User: The target is a transcription regulator with a PadR N-terminal domain, possibly just one domain of the full protein: MKHTGRHTGAFLLLFLTEGDSYGGRLLQKCEEELPLNPIDSAILYRTLKTLEKEGAVESYLDTSNQDKPMKMYKITTVGKRKLEDFQIDIEEKIKNLSFFLNKYKKWRESNHD

The starting binder is an antibody Fv: VH: EVQLQQSGPELVKPGASVKMSCKASGYIFTDYDMHWVKQKPGQGLEWIGYIKPKKGDTKYNEKFKGKATLTSDKSSSTAYMELSSLTSEDSAVYYCARLTNKPYWGQGTLVTVSA VL: DIVMTQSPATLSVTPGDRVSLSCRASQSIIRFLHWYRQKSHESPRLLIKYADLRASGIPSRFSGSGSGSDFTLSINSVEPEDVGVYYCQNSFTVTITFGSGTKLEIK

The two are predicted to dock like this:
Amino acid sequence: MKHTGRHTGAFLLLFLTEGDSYGGRLLQKCEEELPLNPIDSAILYRTLKTLEKEGAVESYLDTSNQDKPMKMYKITTVGKRKLEDFQIDIEEKIKNLSFFLNKYKKWRESNHD
Amino acid sequence: EVQLQQSGPELVKPGASVKMSCKASGYIFTDYDMHWVKQKPGQGLEWIGYIKPKKGDTKYNEKFKGKATLTSDKSSSTAYMELSSLTSEDSAVYYCARLTNKPYWGQGTLVTVSA
Amino acid sequence: DIVMTQSPATLSVTPGDRVSLSCRASQSIIRFLHWYRQKSHESPRLLIKYADLRASGIPSRFSGSGSGSDFTLSINSVEPEDVGVYYCQNSFTVTITFGSGTKLEIK
Repeated sequence: MKHTGRHTGAFLLLFLTEGDSYGGRLLQKCEEELPLNPIDSAILYRTLKTLEKEGAVESYLDTSNQDKPMKMYKITTVGKRKLEDFQIDIEEKIKNLSFFLNKYKKWRESNHD
Repeated sequence: EVQLQQSGPELVKPGASVKMSCKASGYIFTDYDMHWVKQKPGQGLEWIGYIKPKKGDTKYNEKFKGKATLTSDKSSSTAYMELSSLTSEDSAVYYCARLTNKPYWGQGTLVTVSA
Repeated sequence: DIVMTQSPATLSVTPGDRVSLSCRASQSIIRFLHWYRQKSHESPRLLIKYADLRASGIPSRFSGSGSGSDFTLSINSVEPEDVGVYYCQNSFTVTITFGSGTKLEIK
């Protein structure tokens, strides 16, 4: 199944609304915030690359630490629009998934009630 | 390793104020809200409020507005809570906590208000 | 604010018993419900997050269920080390609220 990564972009854009960040910091946010974190380093950087190609994020080099410059990511106006589209899509998917869970529960219960 | 180290116990008189600290380490202090929780002896947990260290924004439980003041210092990664106009009802253990998917709690600061 | 109601207030059990602790929210909090255990003189420790996900290092005898406004913490075989007070916590709203707690005792 190859569909689990489609919402990775939504979470990364959502975290970037809290401020510009770098990949390692975003990876930590995923681990600390998501109830079930499917996002590893490979998925994260692939998704950031895709979002940048789509214009949803911009990257820049932060040289304030002269010893180790860091690649920072910033959400764009395009990214905020995509985030809104993600919200709508996720709500629609929750409706169908909720229907499934309710029907399954009723099926299980009908054999005992 | 995430740690929240709170200041030591306080024995104070009614009407005074007390300020306690919560020093964070092992994570980016400005990335997460710091929450404060009260627990009177033998009683449950009561949320006081939070501070967002990045800009200093706060949110308080209405019960604690005017009683508690939350501040922080980004340079030392330390959150503070000041309790004013102390009464015996303020005698409790006070926790700081980072209440994310992986919560971390301080060890608590005991405040005893005694005449 | 969302009121969290826990029952029973106290639960006295024998080691090996299966027990269930109830938590009810005054409105739907979907699955934004967490369970903590607090042992005497300790900080609360997370047991279950998001209604049914066991926190890291928590034994499999602990499980959670429910969604919306009704939630249950189950311990399928109580051990003496499980003595403590169990709190549910709402995180659905900006204002955090805790239940009043269920004290688990060994007879």

How does it sit?

Expert: All structures and binding effects here are computed, not measured. H: and L: mark the binder's heavy and light chains, numbered sequentially along each; unprefixed residues are the target's.

The Fv covers a helix and its flanking loops. In CDR-H1, H:Ile28 rests against Arg25 and H:Tyr32 against Lys29, while H:Asp31 forms a salt bridge with Arg25 and a backbone hydrogen bond to Lys29. In CDR-H2, H:Lys54 hydrogen-bonds to the backbone of Glu18, close to the similarly charged Arg25.

CDR-H3 meets an acidic stretch: H:Arg98 pairs with Glu32, H:Lys102 pairs with Glu31, and H:Asn101 lies against Glu32 and Glu33, hydrogen-bonding to the backbones of Glu32 and Leu34. In CDR-L2, L:Tyr50 and L:Leu53 cover Pro35, with the leucine also reaching Leu36.

User: Does isoleucine in place of H:Arg98 weaken or strengthen the grip on the target?

Expert: It is predicted to weaken it. Arginine forms a salt bridge with Glu32, and the variant has no reliable pose. A short, uncharged side chain probably leaves that carboxylate without its partner.

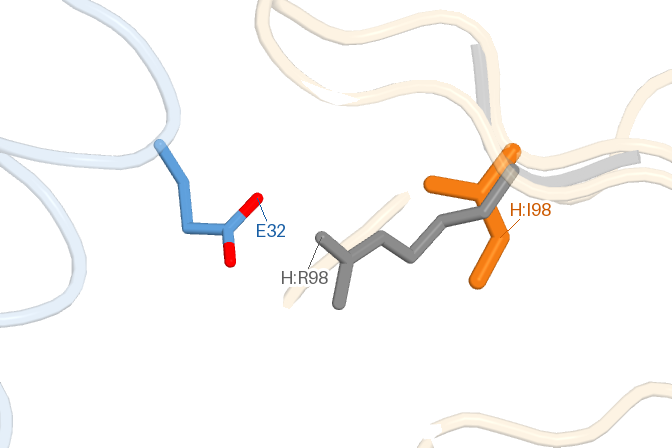
Isoleucine in place of H:Arg98 near Glu32, with the old side chain gray, the new one orange and target residues blue. These views use one predicted model apiece and draw its polar contacts as dashes; the text follows the consensus of the predictions, so the two can differ.

User: Would glutamine in place of H:Ile28, with phenylalanine in place of L:Lys49, hurt the grip?

Expert: Yes, predicted binding weakens. The isoleucine packs against Arg25, while the framework lysine only grazes Pro35. The variant cannot be placed with confidence. Losing nonpolar packing on Arg25 may matter, but either replacement could be responsible.

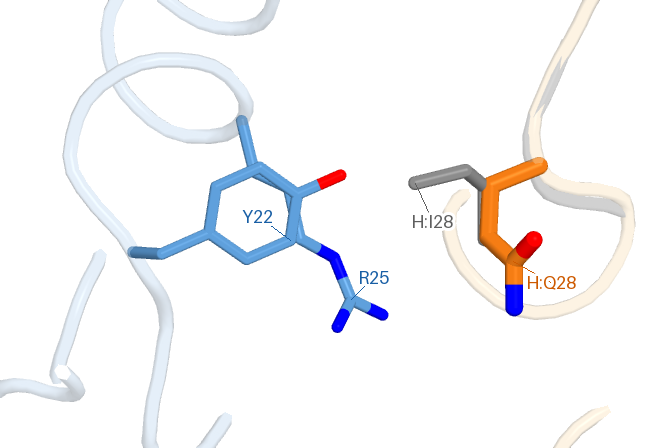
Glutamine in place of H:Ile28 near Tyr22 and Arg25, overlaid on the earlier design's pose.

User: Is alanine in place of H:Lys54, with tyrosine in place of H:Lys102, a downgrade from the running best?

Expert: Yes, a predicted downgrade. The design gives up both the lysine bonded to the Glu18 backbone and the one paired with Glu31, and its position becomes uncertain. Removing two positive charges near acidic residues is a plausible cause, though their effects cannot be separated.

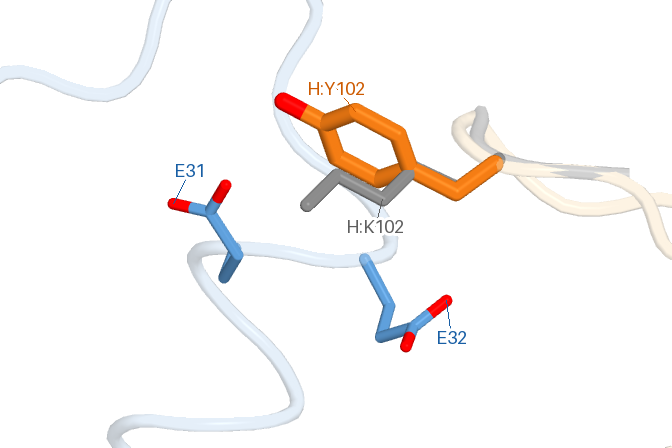
Tyrosine in place of H:Lys102 near Glu31 and Glu32, overlaid on the earlier design's pose.

User: With asparagine in place of H:Thr100 and tyrosine in place of L:Leu53, is the binder stronger or weaker than the running best?

Expert: Weaker, by prediction. The threonine in CDR-H3 just brushes Glu32, and the leucine fits against Pro35 and Leu36. A bulkier tyrosine may suit that nonpolar patch less well, but with two replacements and no dependable pose, the cause stays open.

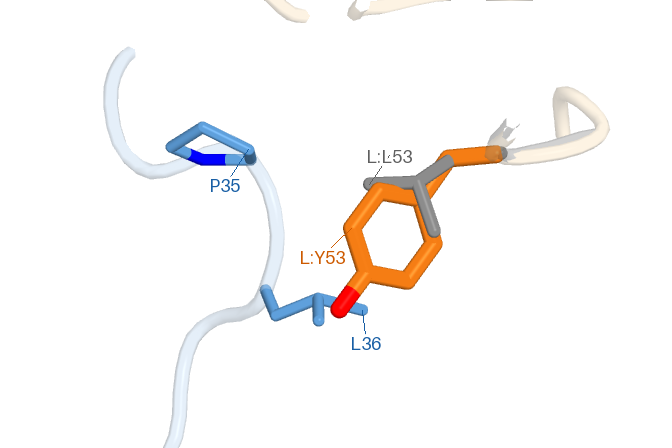
Tyrosine in place of L:Leu53 near Pro35 and Leu36, overlaid on the earlier design's pose.

User: What's the binding outcome of aspartate in place of H:Thr30, with arginine in place of H:Lys54?

Expert: A predicted improvement, making this the running best. Aspartate, like threonine before it, makes only glancing contact with Arg25. Arginine keeps the hydrogen bond to the Glu18 backbone and adds packing against Glu18 and Gly19, though it remains near Arg25's positive charge. Its broad guanidinium group may cover the loop better, and aspartate may offset the repulsion, but neither can be credited alone.

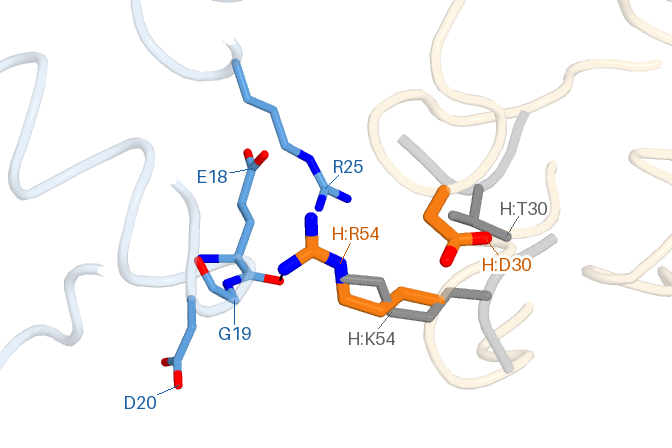
Arginine in place of H:Lys54 and aspartate in place of H:Thr30, near Glu18, Gly19, Asp20 and Arg25.

User: Does glutamine in place of H:Arg98 leave binding unchanged?

Expert: No, predicted binding drops sharply. The Glu32 salt bridge is no longer possible, and no trustworthy pose emerges. Polar glutamine and nonpolar isoleucine both fall short, suggesting that this position needs arginine's charge, its reach, or both.

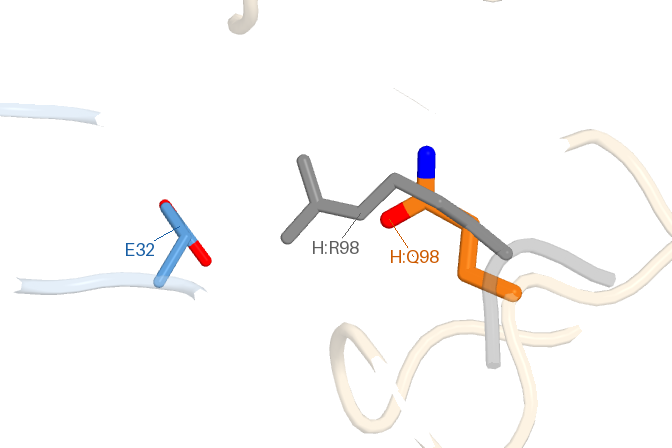
Glutamine in place of H:Arg98 near Glu32, overlaid on the earlier design's pose.

User: Does aspartate in place of H:Thr100, with asparagine in place of L:Lys49, weaken or strengthen the grip?

Expert: It greatly weakens the modelled grip. The threonine lightly touches Glu32 and Glu33, the lysine skims Pro35, and the variant's placement is unresolved. An acid beside two glutamates could be repelled, but the threonine's shape or the lost lysine could matter too.

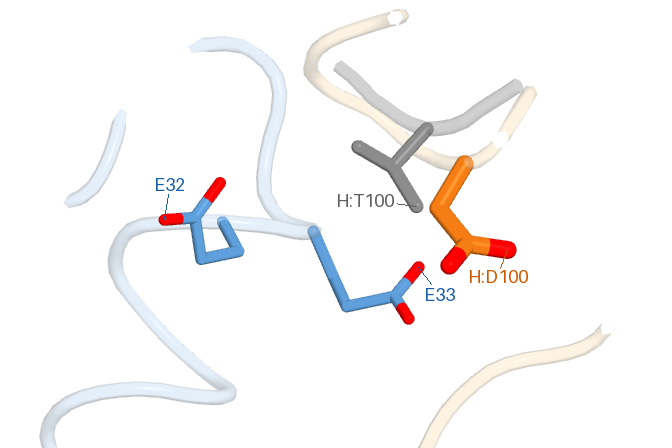
Aspartate in place of H:Thr100 near Glu32 and Glu33, overlaid on the earlier design's pose.

User: Would glycine in place of H:Tyr27 hurt the grip?

Expert: Yes, binding is expected to weaken, and the pose becomes doubtful. The tyrosine hardly reaches Gln28, so direct contact explains little. Its ring may support the shape of CDR-H1, which flexible glycine could not do.

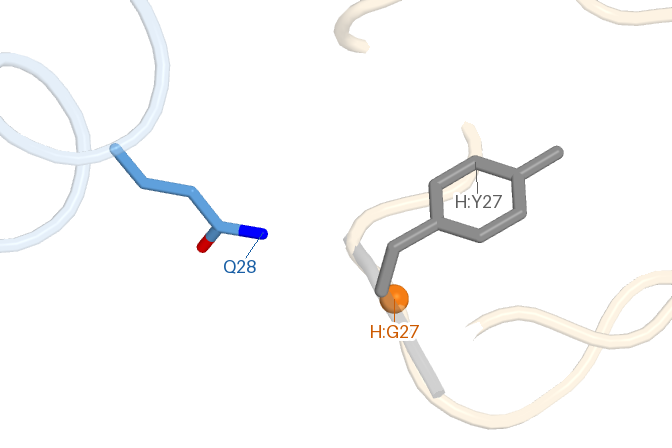
Glycine in place of H:Tyr27 near Gln28.

User: Should alanine in place of H:Asp31 count as a downgrade?

Expert: Yes, a large predicted downgrade. The aspartate both packs against Arg25 and forms a salt bridge with it, besides making the backbone hydrogen bond to Lys29. With alanine there is no convincing pose. A methyl group cannot balance Arg25's charge, so that pairing is probably an anchor.

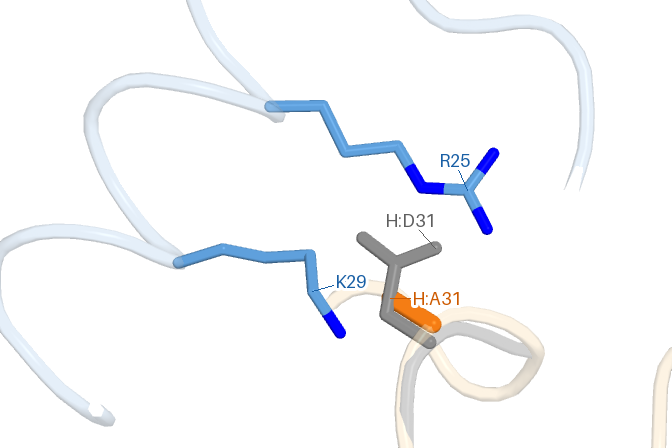
Alanine in place of H:Asp31 near Arg25 and Lys29.

User: Does proline in place of H:Ile28 make a stronger or a weaker binder?

Expert: A much weaker one in the predictions. Isoleucine leans on Arg25, whereas the proline variant cannot be positioned reliably. Proline offers less reach and restricts the backbone, so it may both lose packing and distort CDR-H1.

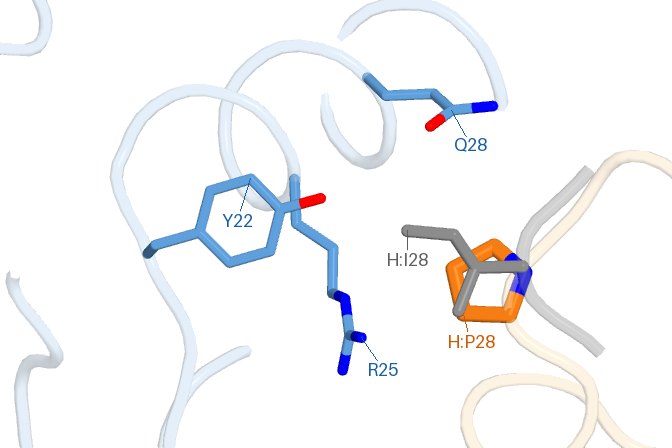
Proline in place of H:Ile28 near Tyr22, Arg25 and Gln28.

User: What's the outcome of threonine in place of L:Ile30?

Expert: No meaningful shift in predicted binding. Neither side chain at this CDR-L1 position makes lasting contact with the target, which probably explains the indifference. The running best keeps its isoleucine.

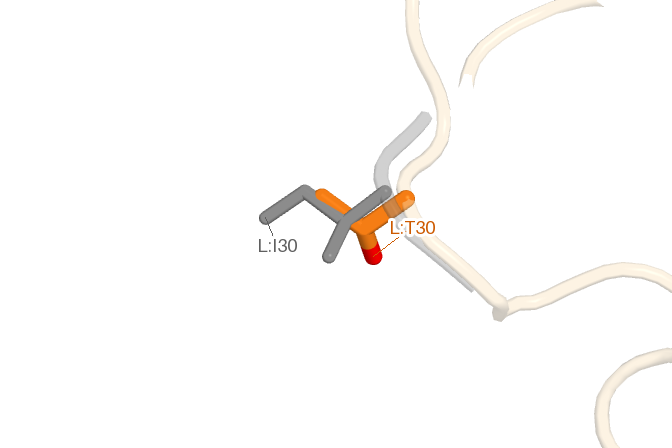
Threonine in place of L:Ile30, with no target residue close enough to draw.

User: Does tryptophan in place of H:Ile28 leave binding unchanged?

Expert: No, predicted binding goes up, and this becomes the running best. Isoleucine packs only against Arg25; tryptophan spreads across Tyr22, Arg25 and Gln28 and hydrogen-bonds to Tyr22. Its large, flat ring seems to cover a surface that isoleucine, glutamine and proline are too small to span.

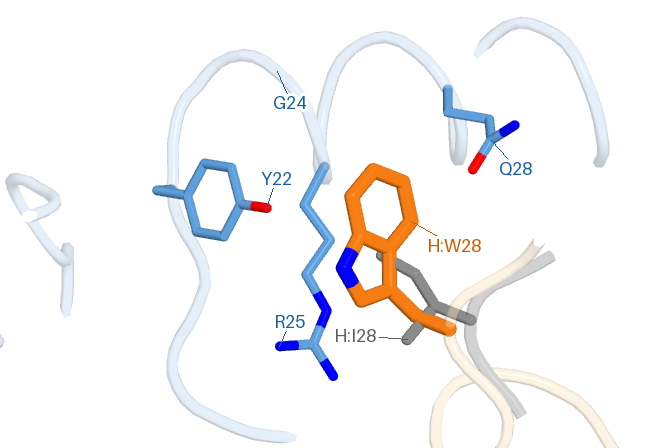
Tryptophan in place of H:Ile28 near Tyr22, Gly24, Arg25 and Gln28.

User: Does asparagine in place of H:Tyr32 weaken or strengthen the grip?

Expert: It is predicted to weaken it substantially. The tyrosine ring lies against Lys29 and Glu32, while asparagine only grazes those two and Glu33. H:Lys102 also loses its packing on Glu32. The ring probably supplies a broad surface for these long side chains that a small amide cannot match.

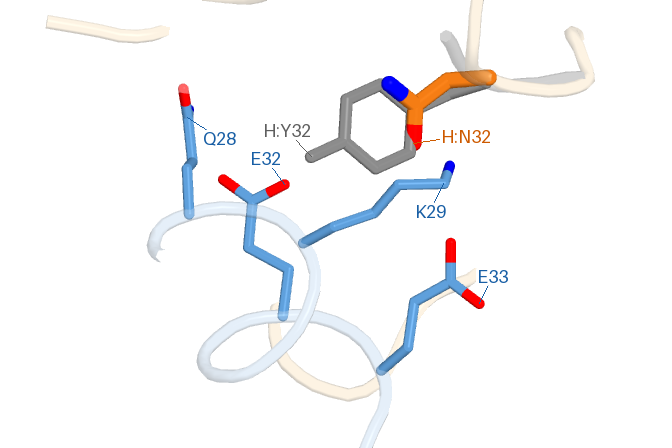
Asparagine in place of H:Tyr32 near Gln28, Lys29, Glu32 and Glu33.

User: Would lysine in place of H:Thr100 hurt the grip?

Expert: Yes, computed binding falls steeply. Threonine sits at the fringe of Glu32 and Glu33, so a positive charge might look attractive, yet the variant has no settled pose. The contacts do not explain this. Designs with asparagine or aspartate here also lose ground, albeit with second replacements, so compact, branched threonine may help shape CDR-H3.

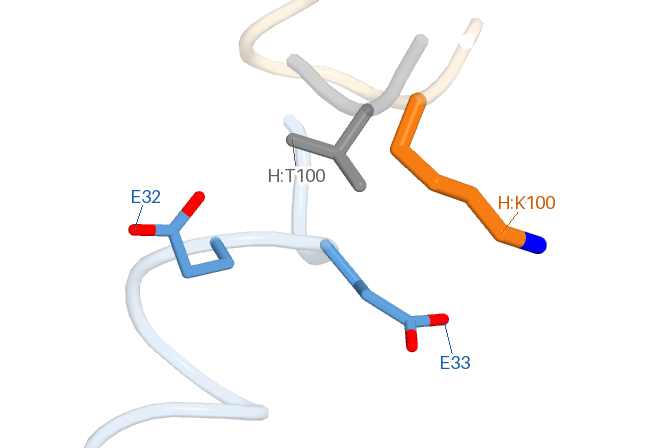
Lysine in place of H:Thr100 near Glu32 and Glu33.

User: Is serine in place of H:Pro103 a downgrade from the running best?

Expert: No, a predicted upgrade, and it is carried forward. Neither residue makes steady contact with the target, but other contacts shift. H:Lys102 gains a salt bridge with Glu32, H:Tyr104 hydrogen-bonds to the same glutamate, and H:Tyr32 now packs against Glu33. H:Asn101 gives up its backbone-to-backbone hydrogen bond with Glu32. Removing proline's constraint probably lets CDR-H3 settle more closely around that side chain.

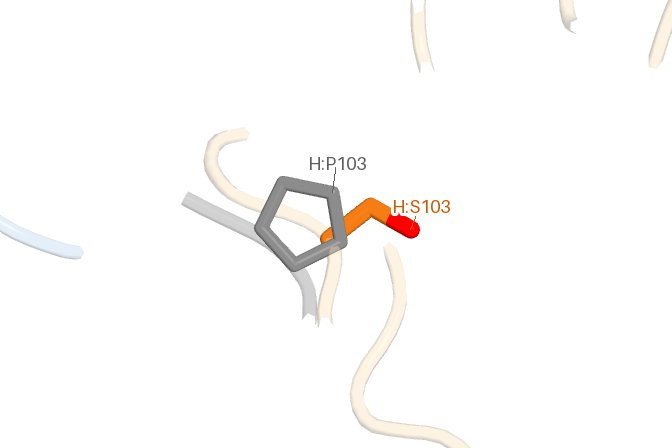
Serine in place of H:Pro103, with no target residue close enough to draw.

User: Is the design with leucine in place of L:Tyr50 stronger or weaker?

Expert: Far weaker, according to the predictions. Leucine still packs against Pro35, as tyrosine does, but H:Asn101 loses its hydrogen bonds to the Glu32 and Leu34 backbones and its packing on Glu33, gaining only a bond to the Glu33 backbone. The aromatic ring may therefore help hold CDR-H3 in position as well as covering the proline.

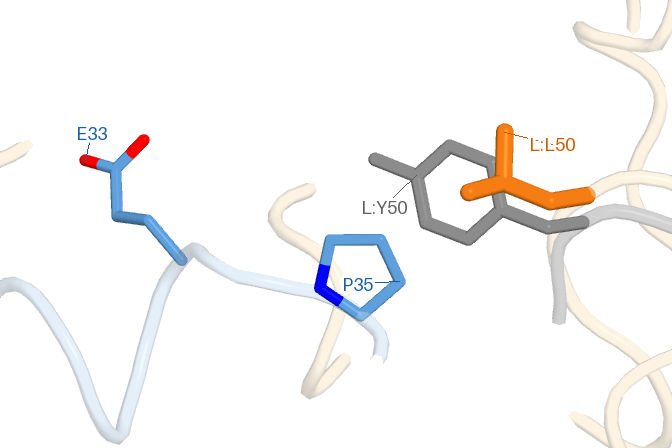
Leucine in place of L:Tyr50 near Glu33 and Pro35.

User: What's the binding outcome of lysine in place of H:Tyr27?

Expert: A predicted reduction, so the running best stands. The faint contact with Gln28 disappears, but the larger changes lie elsewhere. H:Arg98 loses its Glu32 salt bridge, H:Arg54 its bond to the Glu18 backbone, and H:Tyr32 its packing on Glu33. H:Asn101 gains a backbone-to-backbone bond with Glu32 and packing on Leu34, apparently too little to compensate. As with glycine, this suggests the tyrosine supports the surrounding loops.

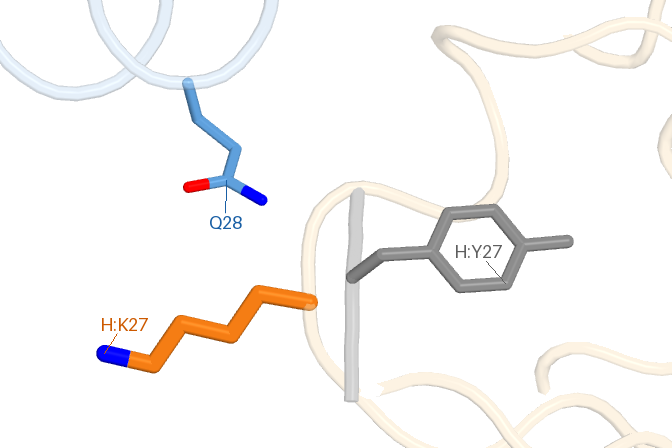
Lysine in place of H:Tyr27 near Gln28.

User: Which design is best overall?

Expert: The one carrying H:Trp28, H:Asp30, H:Arg54 and H:Ser103. It has a confidently modelled interface and is predicted to bind far better than the starting design: VH: EVQLQQSGPELVKPGASVKMSCKASGYWFDDYDMHWVKQKPGQGLEWIGYIKPRKGDTKYNEKFKGKATLTSDKSSSTAYMELSSLTSEDSAVYYCARLTNKSYWGQGTLVTVSA VL: DIVMTQSPATLSVTPGDRVSLSCRASQSIIRFLHWYRQKSHESPRLLIKYADLRASGIPSRFSGSGSGSDFTLSINSVEPEDVGVYYCQNSFTVTITFGSGTKLEIK

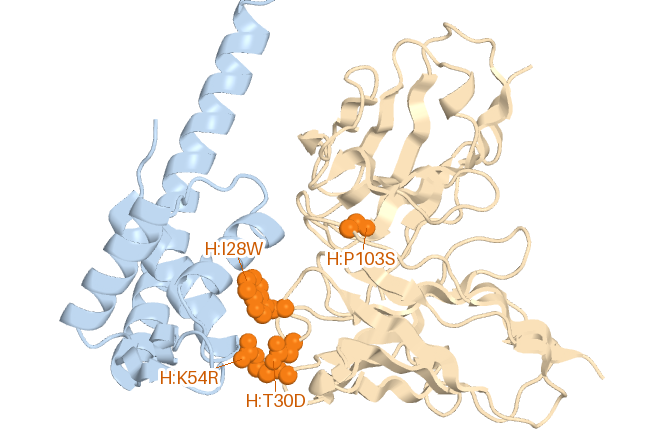
The whole final complex, with the target pale blue, the binder pale orange and side chains that differ from the start as orange spheres.

User: What does this target want from a binder?

Expert: The predictions favor matched charges along the helix: an acid at H:31 for Arg25, and arginine at H:98 for Glu32. In the best design, H:Lys102 pairs with both Glu31 and Glu32, H:Tyr104 adds a hydrogen bond to Glu32, and H:Asn101 holds the backbones of Glu32 and Leu34. Serine rather than proline at H:103 appears to help this arrangement.

They also favor broad aromatic surfaces: tryptophan at H:28 across Tyr22, Arg25 and Gln28, tyrosine at H:32 across Lys29, Glu32 and Glu33, and tyrosine at L:50 on Pro35, beside the nonpolar L:Leu53. Arginine at H:54, bonded to the Glu18 and Asp20 backbones, is favored together with aspartate at H:30.

They argue against neutralizing H:Asp31 or H:Arg98, trading those rings for smaller side chains, or putting proline at H:28. H:Tyr27 and H:Thr100 are best kept despite their slight contact with the target, and a nearby opposite charge is not reason enough to add a charged residue.